Side-chain swaps in a minibinder for a bacterial GatB/YqeY domain-containing protein

The starting design is an 82-residue minibinder that lays two helices against a mostly helical face of its target, a bacterial GatB/YqeY domain-containing protein. Every structure and binding outcome here is computed, and none is measured.

Target sequence: MSLREILQTDMKQAMKDRENGKLRLAVLRMVWAAIRNKEIDEKTELKDDAVLAVIMKEVKQREDTIKEVKDANRPDVVEKNQQEIEVLKKYLPQQLSDEELKAIVAEAIEKTGAKSMKDMGKVMGTVMARTKGQASGQRVNAMVKSLLG

Starting binder sequence: SPFKAESEEEREELEEAFDRLFPLWMALFGATTYLQVVLSRIRSSGSGGGEVAELIERVIAALRELADLVQELQERFNEAAQ

Modelled complex:
Amino acid sequence: MSLREILQTDMKQAMKDRENGKLRLAVLRMVWAAIRNKEIDEKTELKDDAVLAVIMKEVKQREDTIKEVKDANRPDVVEKNQQEIEVLKKYLPQQLSDEELKAIVAEAIEKTGAKSMKDMGKVMGTVMARTKGQASGQRVNAMVKSLLG
Amino acid sequence: SPFKAESEEEREELEEAFDRLFPLWMALFGATTYLQVVLSRIRSSGSGGGEVAELIERVIAALRELADLVQELQERFNEAAQ
């Protein structure tokens, strides 16, 4: 069953869950709209890799929102975005540990011959292809900076 | 609730009714999304769209209202089947 089909099935279940599914349905509707917007723009149905990319972007947006309000004393905004991220995480592959990600990034730096931040794009491309959604781009970027810097 | 299934057959009928309405709900939501993209493109054009954009907004509002009614009916069927 495709990721697209899993999302549709889970939207139906969230609707059946009523009060307990209200947040989940709202989040999944936003994901579905984002998928449909991209399908309309590209004039094709998205495959699982592209659907996964949409979901990762939705997570990143909420992580960025949490960072933006970090010093604004807005625990309500932080909690809301964290809850929505927890819904979205269900559709991501199992996330790599910091040790697992570090090993992958270190190997990518060695294989590409990366020496400095000028090589960031090359390392990022290699790591993102290998992790396939098991680490966010933001998390990978931070790890690469840590190991190159 | 005054509307509850009294047999296994009634419960199954209500669940099937819910399941049959879900594609309709998805289609209404999909049409709304499509029209929102069209509206966005019209408004980013040099003309701004004017009357056509306003008509599309009214159609979107109507589709949202229909989707809400379908969802409400689905929720009532689901509740009655429990």

The binder's first helix makes most of the contacts. Its Phe18, Phe22, Trp25, Met26 and Phe29 cover the target's Met11, Met15, Trp32 and nearby polar side chains, while its Thr33, Tyr34 and Val37 meet the stretch from target Ala33 to Ile40. Binder Asp19 forms salt bridges with target Lys12 and Lys16, and binder Arg41 with target Asp41. The second helix reaches target Met15, Lys16 and the loop residue Arg18.

Each trial makes its swaps in the binder and is compared with the reference, the best design so far.

In trial 1, introducing F29L and N78H raises the predicted affinity. Phe29 lies against target Arg29 and Trp32, and the smaller leucine keeps only Arg29. His78 still rests on target Lys16 but lacks the asparagine's hydrogen bond to its backbone. Binder Asp19 also loses Lys16, while binder Trp25, Thr33 and Glu75 gain target Leu25, Asn37 and Arg18, respectively. Less bulk at position 29 may let the helices settle differently, although either swap could be responsible. This design becomes the reference.

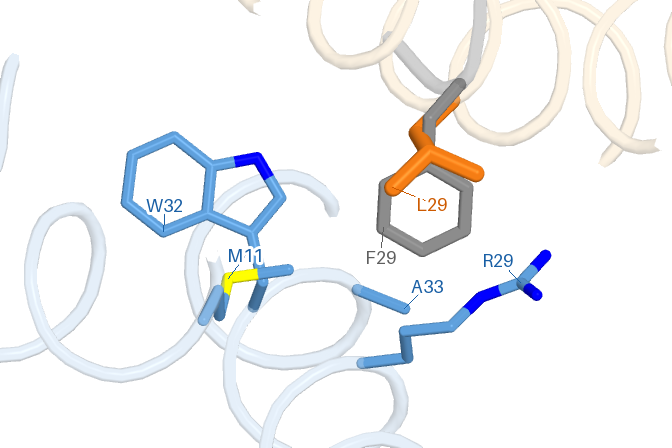
F29L beside target Met11, Arg29, Trp32 and Ala33, with the old side chain in gray, the new one in orange and target residues in blue. These views use one predicted model apiece and draw its polar contacts as dashes; the text follows the consensus of the predictions, so the two can differ.

In trial 2, the calculations indicate that D19A with M26I is about neutral toward complex formation. Alanine gives up the salt bridge to target Lys12, and isoleucine keeps target Gln8 and Trp32 but no longer reaches Met11. New packing elsewhere, including binder Leu29 on target Trp32, may compensate, or the salt bridge may contribute little. The reference stays.

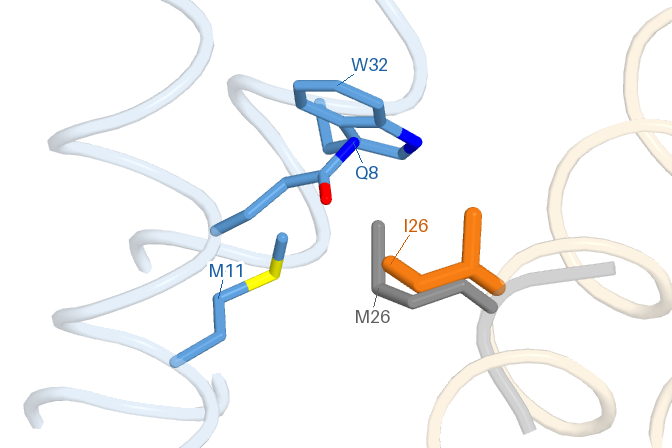
M26I with target Gln8, Met11 and Trp32.

Trial 3 combines W25Y, T33S and Q74A, and predicted binding moves upward. Trp25 spans target Met11, Met15, Leu25 and Arg29, whereas tyrosine touches only Met15. Ser33 stays against target Arg36 and replaces threonine's packing on Asn37 with a hydrogen bond. Ala74, on the second helix, holds target Met15 as the glutamine did. Binder Leu29 regains target Trp32, and binder Val37 and Arg41 add contacts with target Asp41, although binder Met26 loses target Gln8. All three side chains shrink, which may allow a closer fit. They are carried forward with F29L and N78H as the new reference.

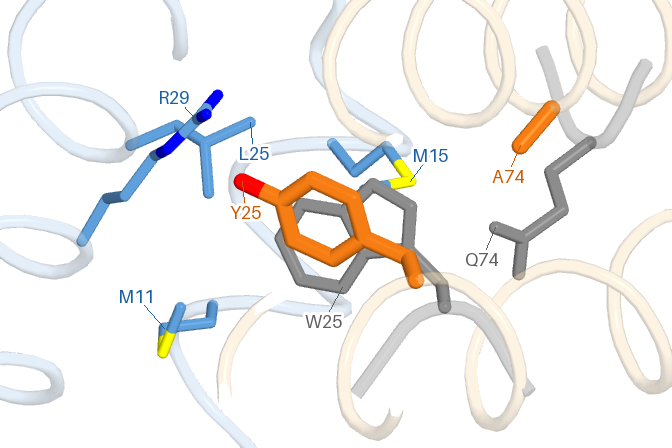
W25Y and Q74A with target Met11, Met15, Leu25 and Arg29.

In trial 4, F18W, V37I and R76E weaken predicted binding. Trp18 covers the same target Lys12, Met15 and Lys16 as phenylalanine, and Ile37 the same Asn37, Ile40 and Asp41 as valine. Glu76 removes a positive charge near target Arg18 but forms no lasting contact. Binder Gln71 loses a hydrogen bond to target Arg29. The added bulk finds no new partners, but the contacts do not clearly explain the decline.

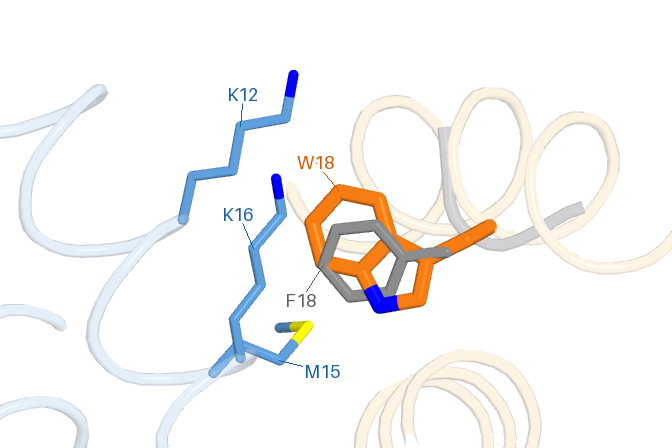
F18W with target Lys12, Met15 and Lys16.

In trial 5, introducing Y25P, V37L and Q71V greatly lowers the predicted affinity. Proline loses the tyrosine's contact with target Met15 and, lacking a backbone NH, probably disturbs the first helix. Leu37 retains only target Ile40. Val71 still packs against target Met15 and Leu25 but cannot make the glutamine's hydrogen bond to Arg29.

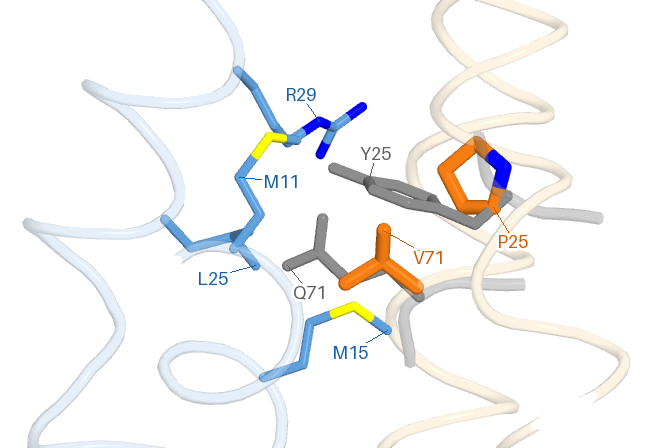
Q71V and Y25P with target Met11, Met15, Leu25 and Arg29.

In trial 6, the calculations indicate that Y25I, V37K and E75L strongly disfavor the complex. Ile25 still touches target Met15. Lys37 trades valine's packing for a salt bridge with target Asp41, and Leu75 adds contact with target Lys16 but gives up the salt bridge to Arg18. Binder Phe18, Leu29 and Ser33 each lose a packing partner, suggesting a poorer fit along the first helix.

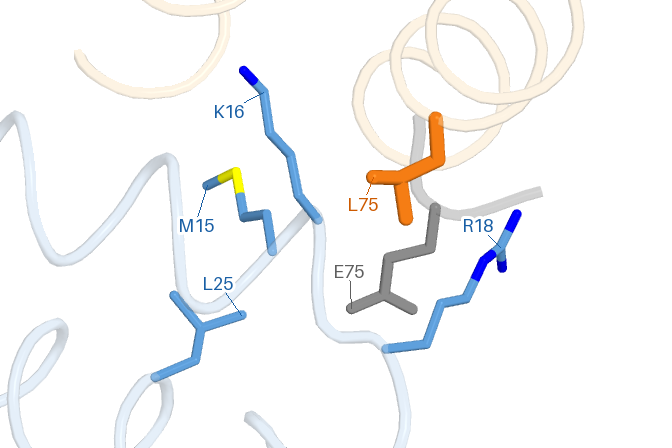
E75L with target Met15, Lys16, Arg18 and Leu25.

Trial 7 combines F22Y, L29E and S33M, and predicted binding falls sharply. Tyr22 hydrogen bonds to the backbone of target Lys12 but loses Met11. Glu29 forms a salt bridge with target Arg29 in place of leucine's packing on Arg29 and Trp32. Met33 reaches target Ala33 but loses the hydrogen bond to Asn37, and binder Val37 lets go of target Ile40 and Asp41. Polar groups are costly to strip of water, and their new bonds may not repay the lost packing.

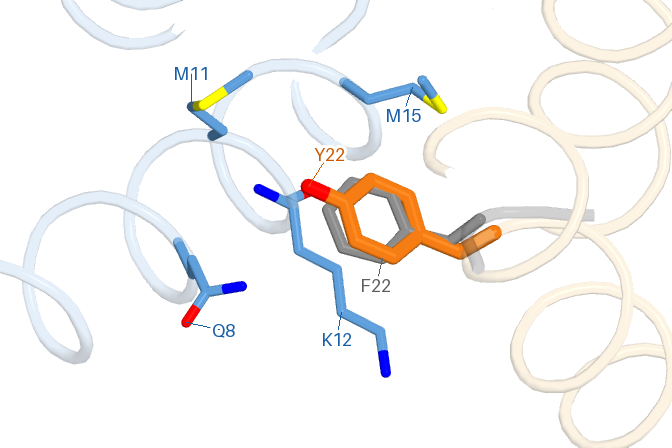
F22Y with target Gln8, Met11, Lys12 and Met15.

In trial 8, G30V and E75I weaken predicted binding. Gly30 only grazes target Ile40, and valine makes similarly faint contact with Ile40 and Arg36. Ile75 keeps the packing on target Met15 and Arg18 but cannot pair with the arginine's charge. That lost salt bridge is a plausible cause, as is putting two beta-branched residues into helices.

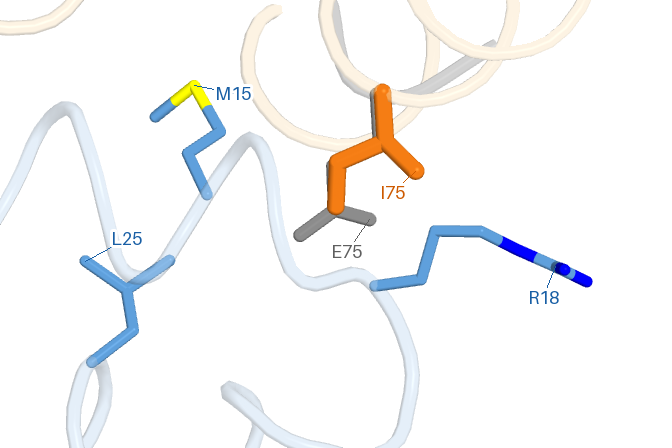
E75I with target Met15, Arg18 and Leu25.

In trial 9, introducing M26F and S33F lowers the predicted affinity by a wide margin. Phe26 adds target Gln8 to the methionine's Met11 and Trp32. Phe33 adds target Trp32 and Ala33 but drops the hydrogen bond to Asn37. Meanwhile binder Leu29 loses target Trp32, and binder Val37 and Arg41 lose contacts with target Asp41. The rings may prop the helix away from the surface, gaining contacts at their neighbors' expense.

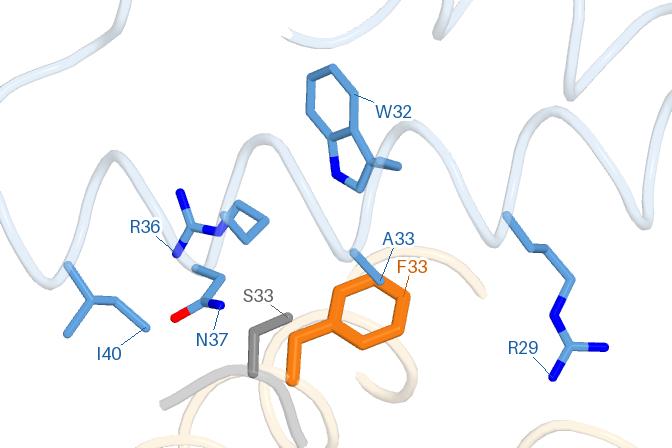
S33F with target Arg29, Trp32, Ala33, Arg36, Asn37 and Ile40.

In trial 10, the calculations indicate that D19W, Y25V and R41F heavily disfavor the complex. Trp19 only brushes target Lys12, the aspartate's former partner. Val25 no longer holds target Met15, and Phe41 loses both the salt bridge and the backbone hydrogen bond to target Asp41. Because removing Asp19 is tolerated in trial 2, the other two losses are the likelier causes, though the tryptophan's bulk may also matter.

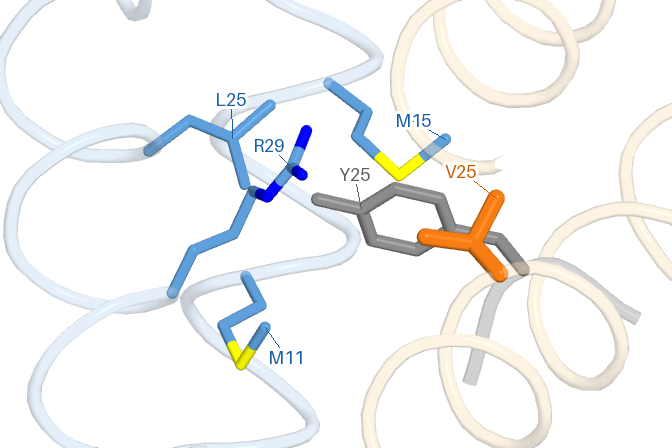
Y25V with target Met11, Met15, Leu25 and Arg29.

Trial 11 combines Y34W, R64Q and R76F, and predicted binding stays about level. Trp34 rests on target Ile40 as tyrosine does, position 64 remains barely within reach of target Arg29, and Phe76 removes the like charge near target Arg18 without making a steady contact. Binder Gln36 gains a hydrogen bond to target Asn37, while binder Gln71 loses its bond to target Arg29, so that loss alone need not be costly. The reference stays.

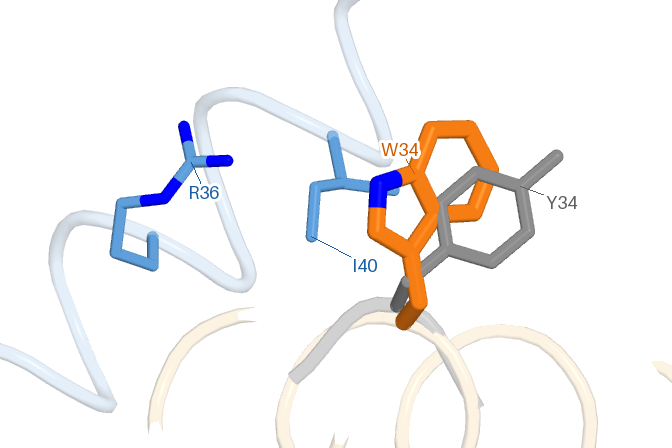
Y34W with target Arg36 and Ile40.

In trial 12, R76L and H78S leave predicted binding essentially unchanged. Leu76 only skims target Arg18, Ser78 keeps the histidine's contact with target Lys16, and binder Gln82 gains a hydrogen bond to that lysine's backbone. Relieving the like charge again brings no net benefit, which suggests that the repulsion is weak. Neither swap is kept.

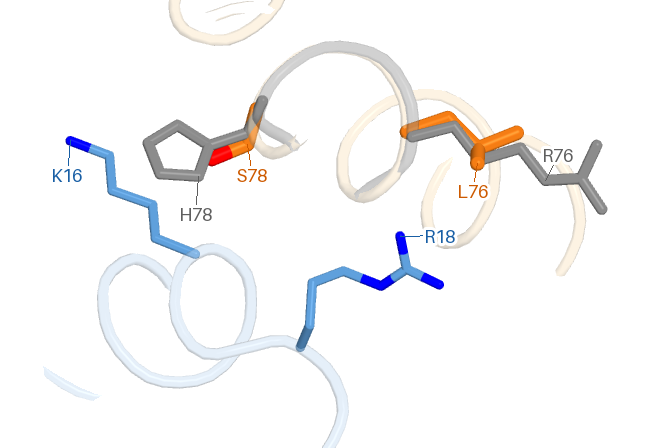
H78S and R76L with target Lys16 and Arg18.

In trial 13, introducing S33H and V37K lowers the predicted affinity. His33 packs against target Ala33 and Arg36 but loses serine's hydrogen bond to Asn37. Lys37 bonds to that asparagine instead, keeps Ile40 and forms a salt bridge with Asp41. Yet binder Leu29 loses target Trp32, and binder Arg41 loses its hydrogen bond to the target backbone. As in trial 9, crowding at position 33 may be displacing neighbors.

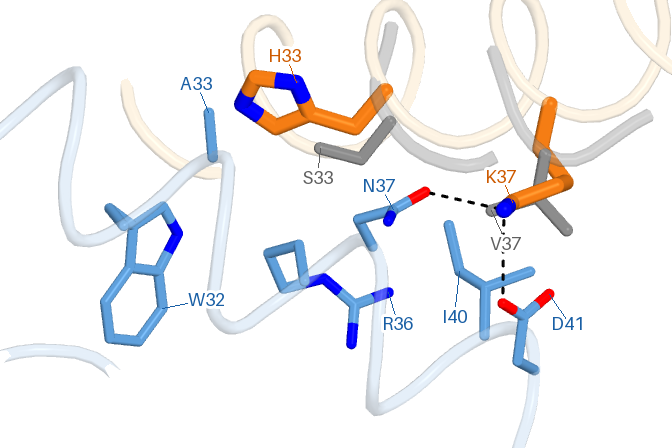
S33H and V37K with target Trp32, Ala33, Arg36, Asn37, Ile40 and Asp41.

In trial 14, the calculations indicate that F22M, Y25H and E75F strongly disfavor the complex. Met22 loses the phenylalanine's contact with target Met11. His25 keeps target Met15 and adds Arg29, but is smaller and more polar than tyrosine. Phe75 touches target Arg18 without the salt bridge and loses Met15. Together these changes probably loosen the cover over the target's two methionines.

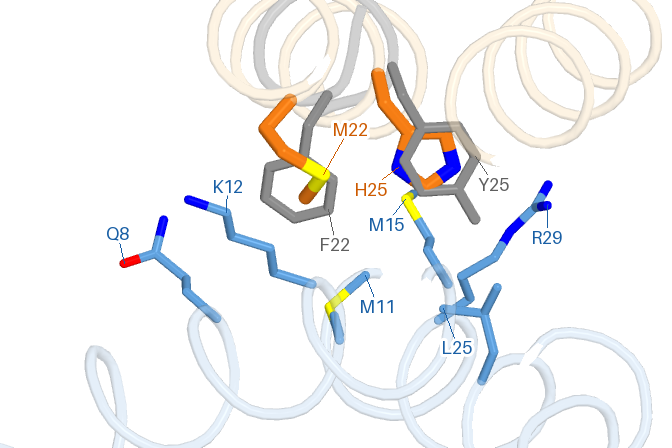
F22M and Y25H with target Gln8, Met11, Lys12, Met15, Leu25 and Arg29.

Trial 15 combines V37R, R64Q and E79P, and predicted binding moves downward. Arg37 keeps valine's partners and adds a salt bridge to target Asp41, but binder Ser33 loses target Arg36 and Asn37, and binder Arg41 loses its backbone hydrogen bond. Gln64 remains marginal, as in trial 11. Pro79 gives up the salt bridge to target Arg18 and may fray the end of the second helix.

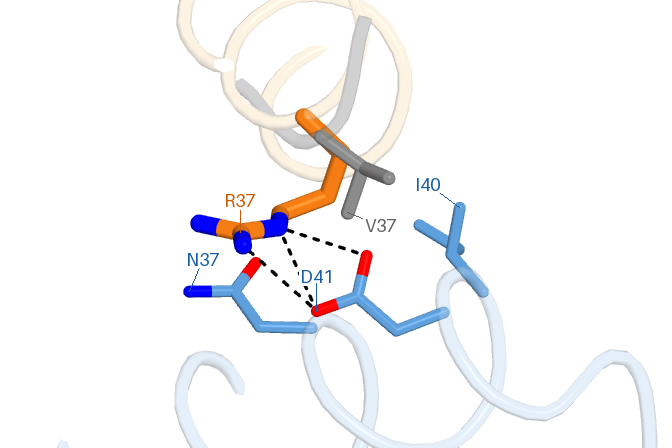
V37R with target Asn37, Ile40 and Asp41.

In trial 16, F18W and M26Y greatly weaken predicted binding. This time Trp18 keeps target Lys12 and Lys16 but loses Met15. Tyr26 hydrogen bonds to the backbone of target Gln8 and keeps Met11, but leaves Trp32. Both rings may be too large for their sites, a reading consistent with trials 4 and 9.

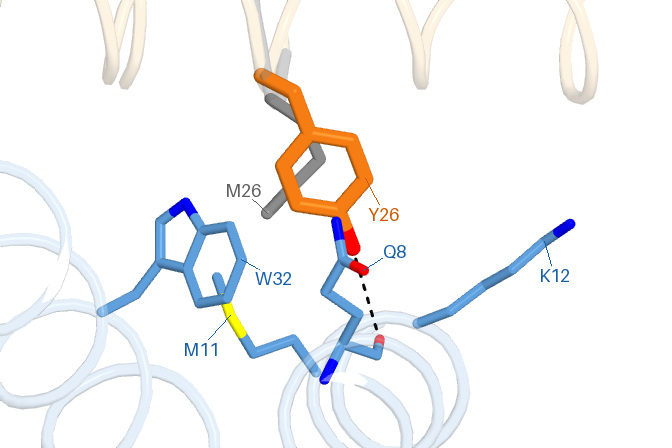
M26Y with target Gln8, Met11, Lys12 and Trp32.

In trial 17, introducing F18I and Y25E sharply lowers the predicted affinity. Ile18 retains target Lys16 but loses Lys12 and Met15. Glu25 still touches target Met15 and gains a salt bridge with Arg29, yet binder Gln71 and Glu75 both lose that methionine. Replacing two rings around Met15, one of them with a charge, probably costs more than the new ion pairs return.

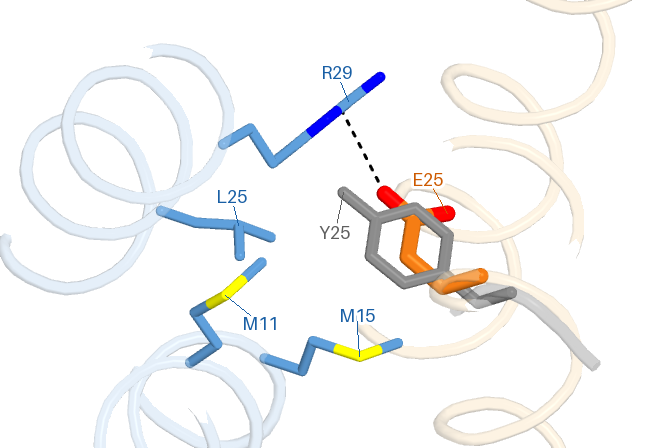
Y25E with target Met11, Met15, Leu25 and Arg29.

The best design overall is the one from trial 3, carrying W25Y, F29L, T33S, Q74A and N78H. It is predicted to bind far better than the start, and its interface is modelled with confidence.

Final binder sequence: SPFKAESEEEREELEEAFDRLFPLYMALLGATSYLQVVLSRIRSSGSGGGEVAELIERVIAALRELADLVQELAERFHEAAQ

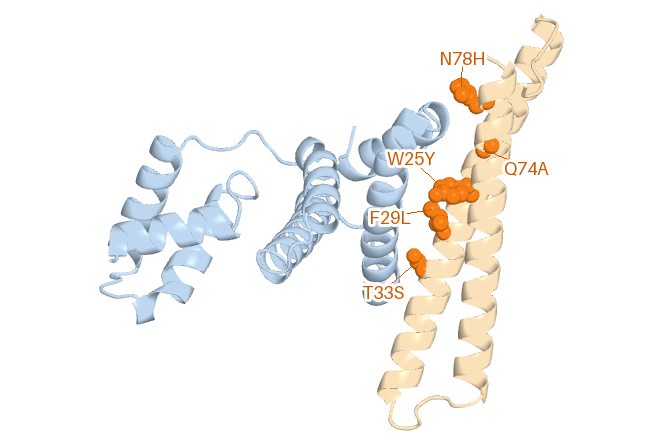
The final complex, with the target in pale blue, the binder in pale orange and the side chains that differ from the start as orange spheres.

Since no swap is tested alone, the lessons for single positions are inferences. The predictions favor a close nonpolar cover over target Met11, Met15 and Trp32. In the binder, that means phenylalanine at 18 and 22, tyrosine at 25, methionine or perhaps isoleucine at 26, and leucine at 29, with Gln71 and a small Ala74 meeting Met15 from the second helix. Toward target Asn37 and Ile40, they favor a small hydrogen-bonding serine at binder position 33 and a compact valine at 37.

Around that core, the favored designs pair binder Arg41 with target Asp41, binder Glu75 and Glu79 with target Arg18, and binder Asp68 with target Arg29. Binder positions 19, 34, 64, 76 and 78 appear to tolerate some change. The predictions argue against bulk at 33, rings at 26, hydrophobic replacements for Glu75, prolines in the helices, and new charges at 25, 29 or 37, even when those charges form salt bridges.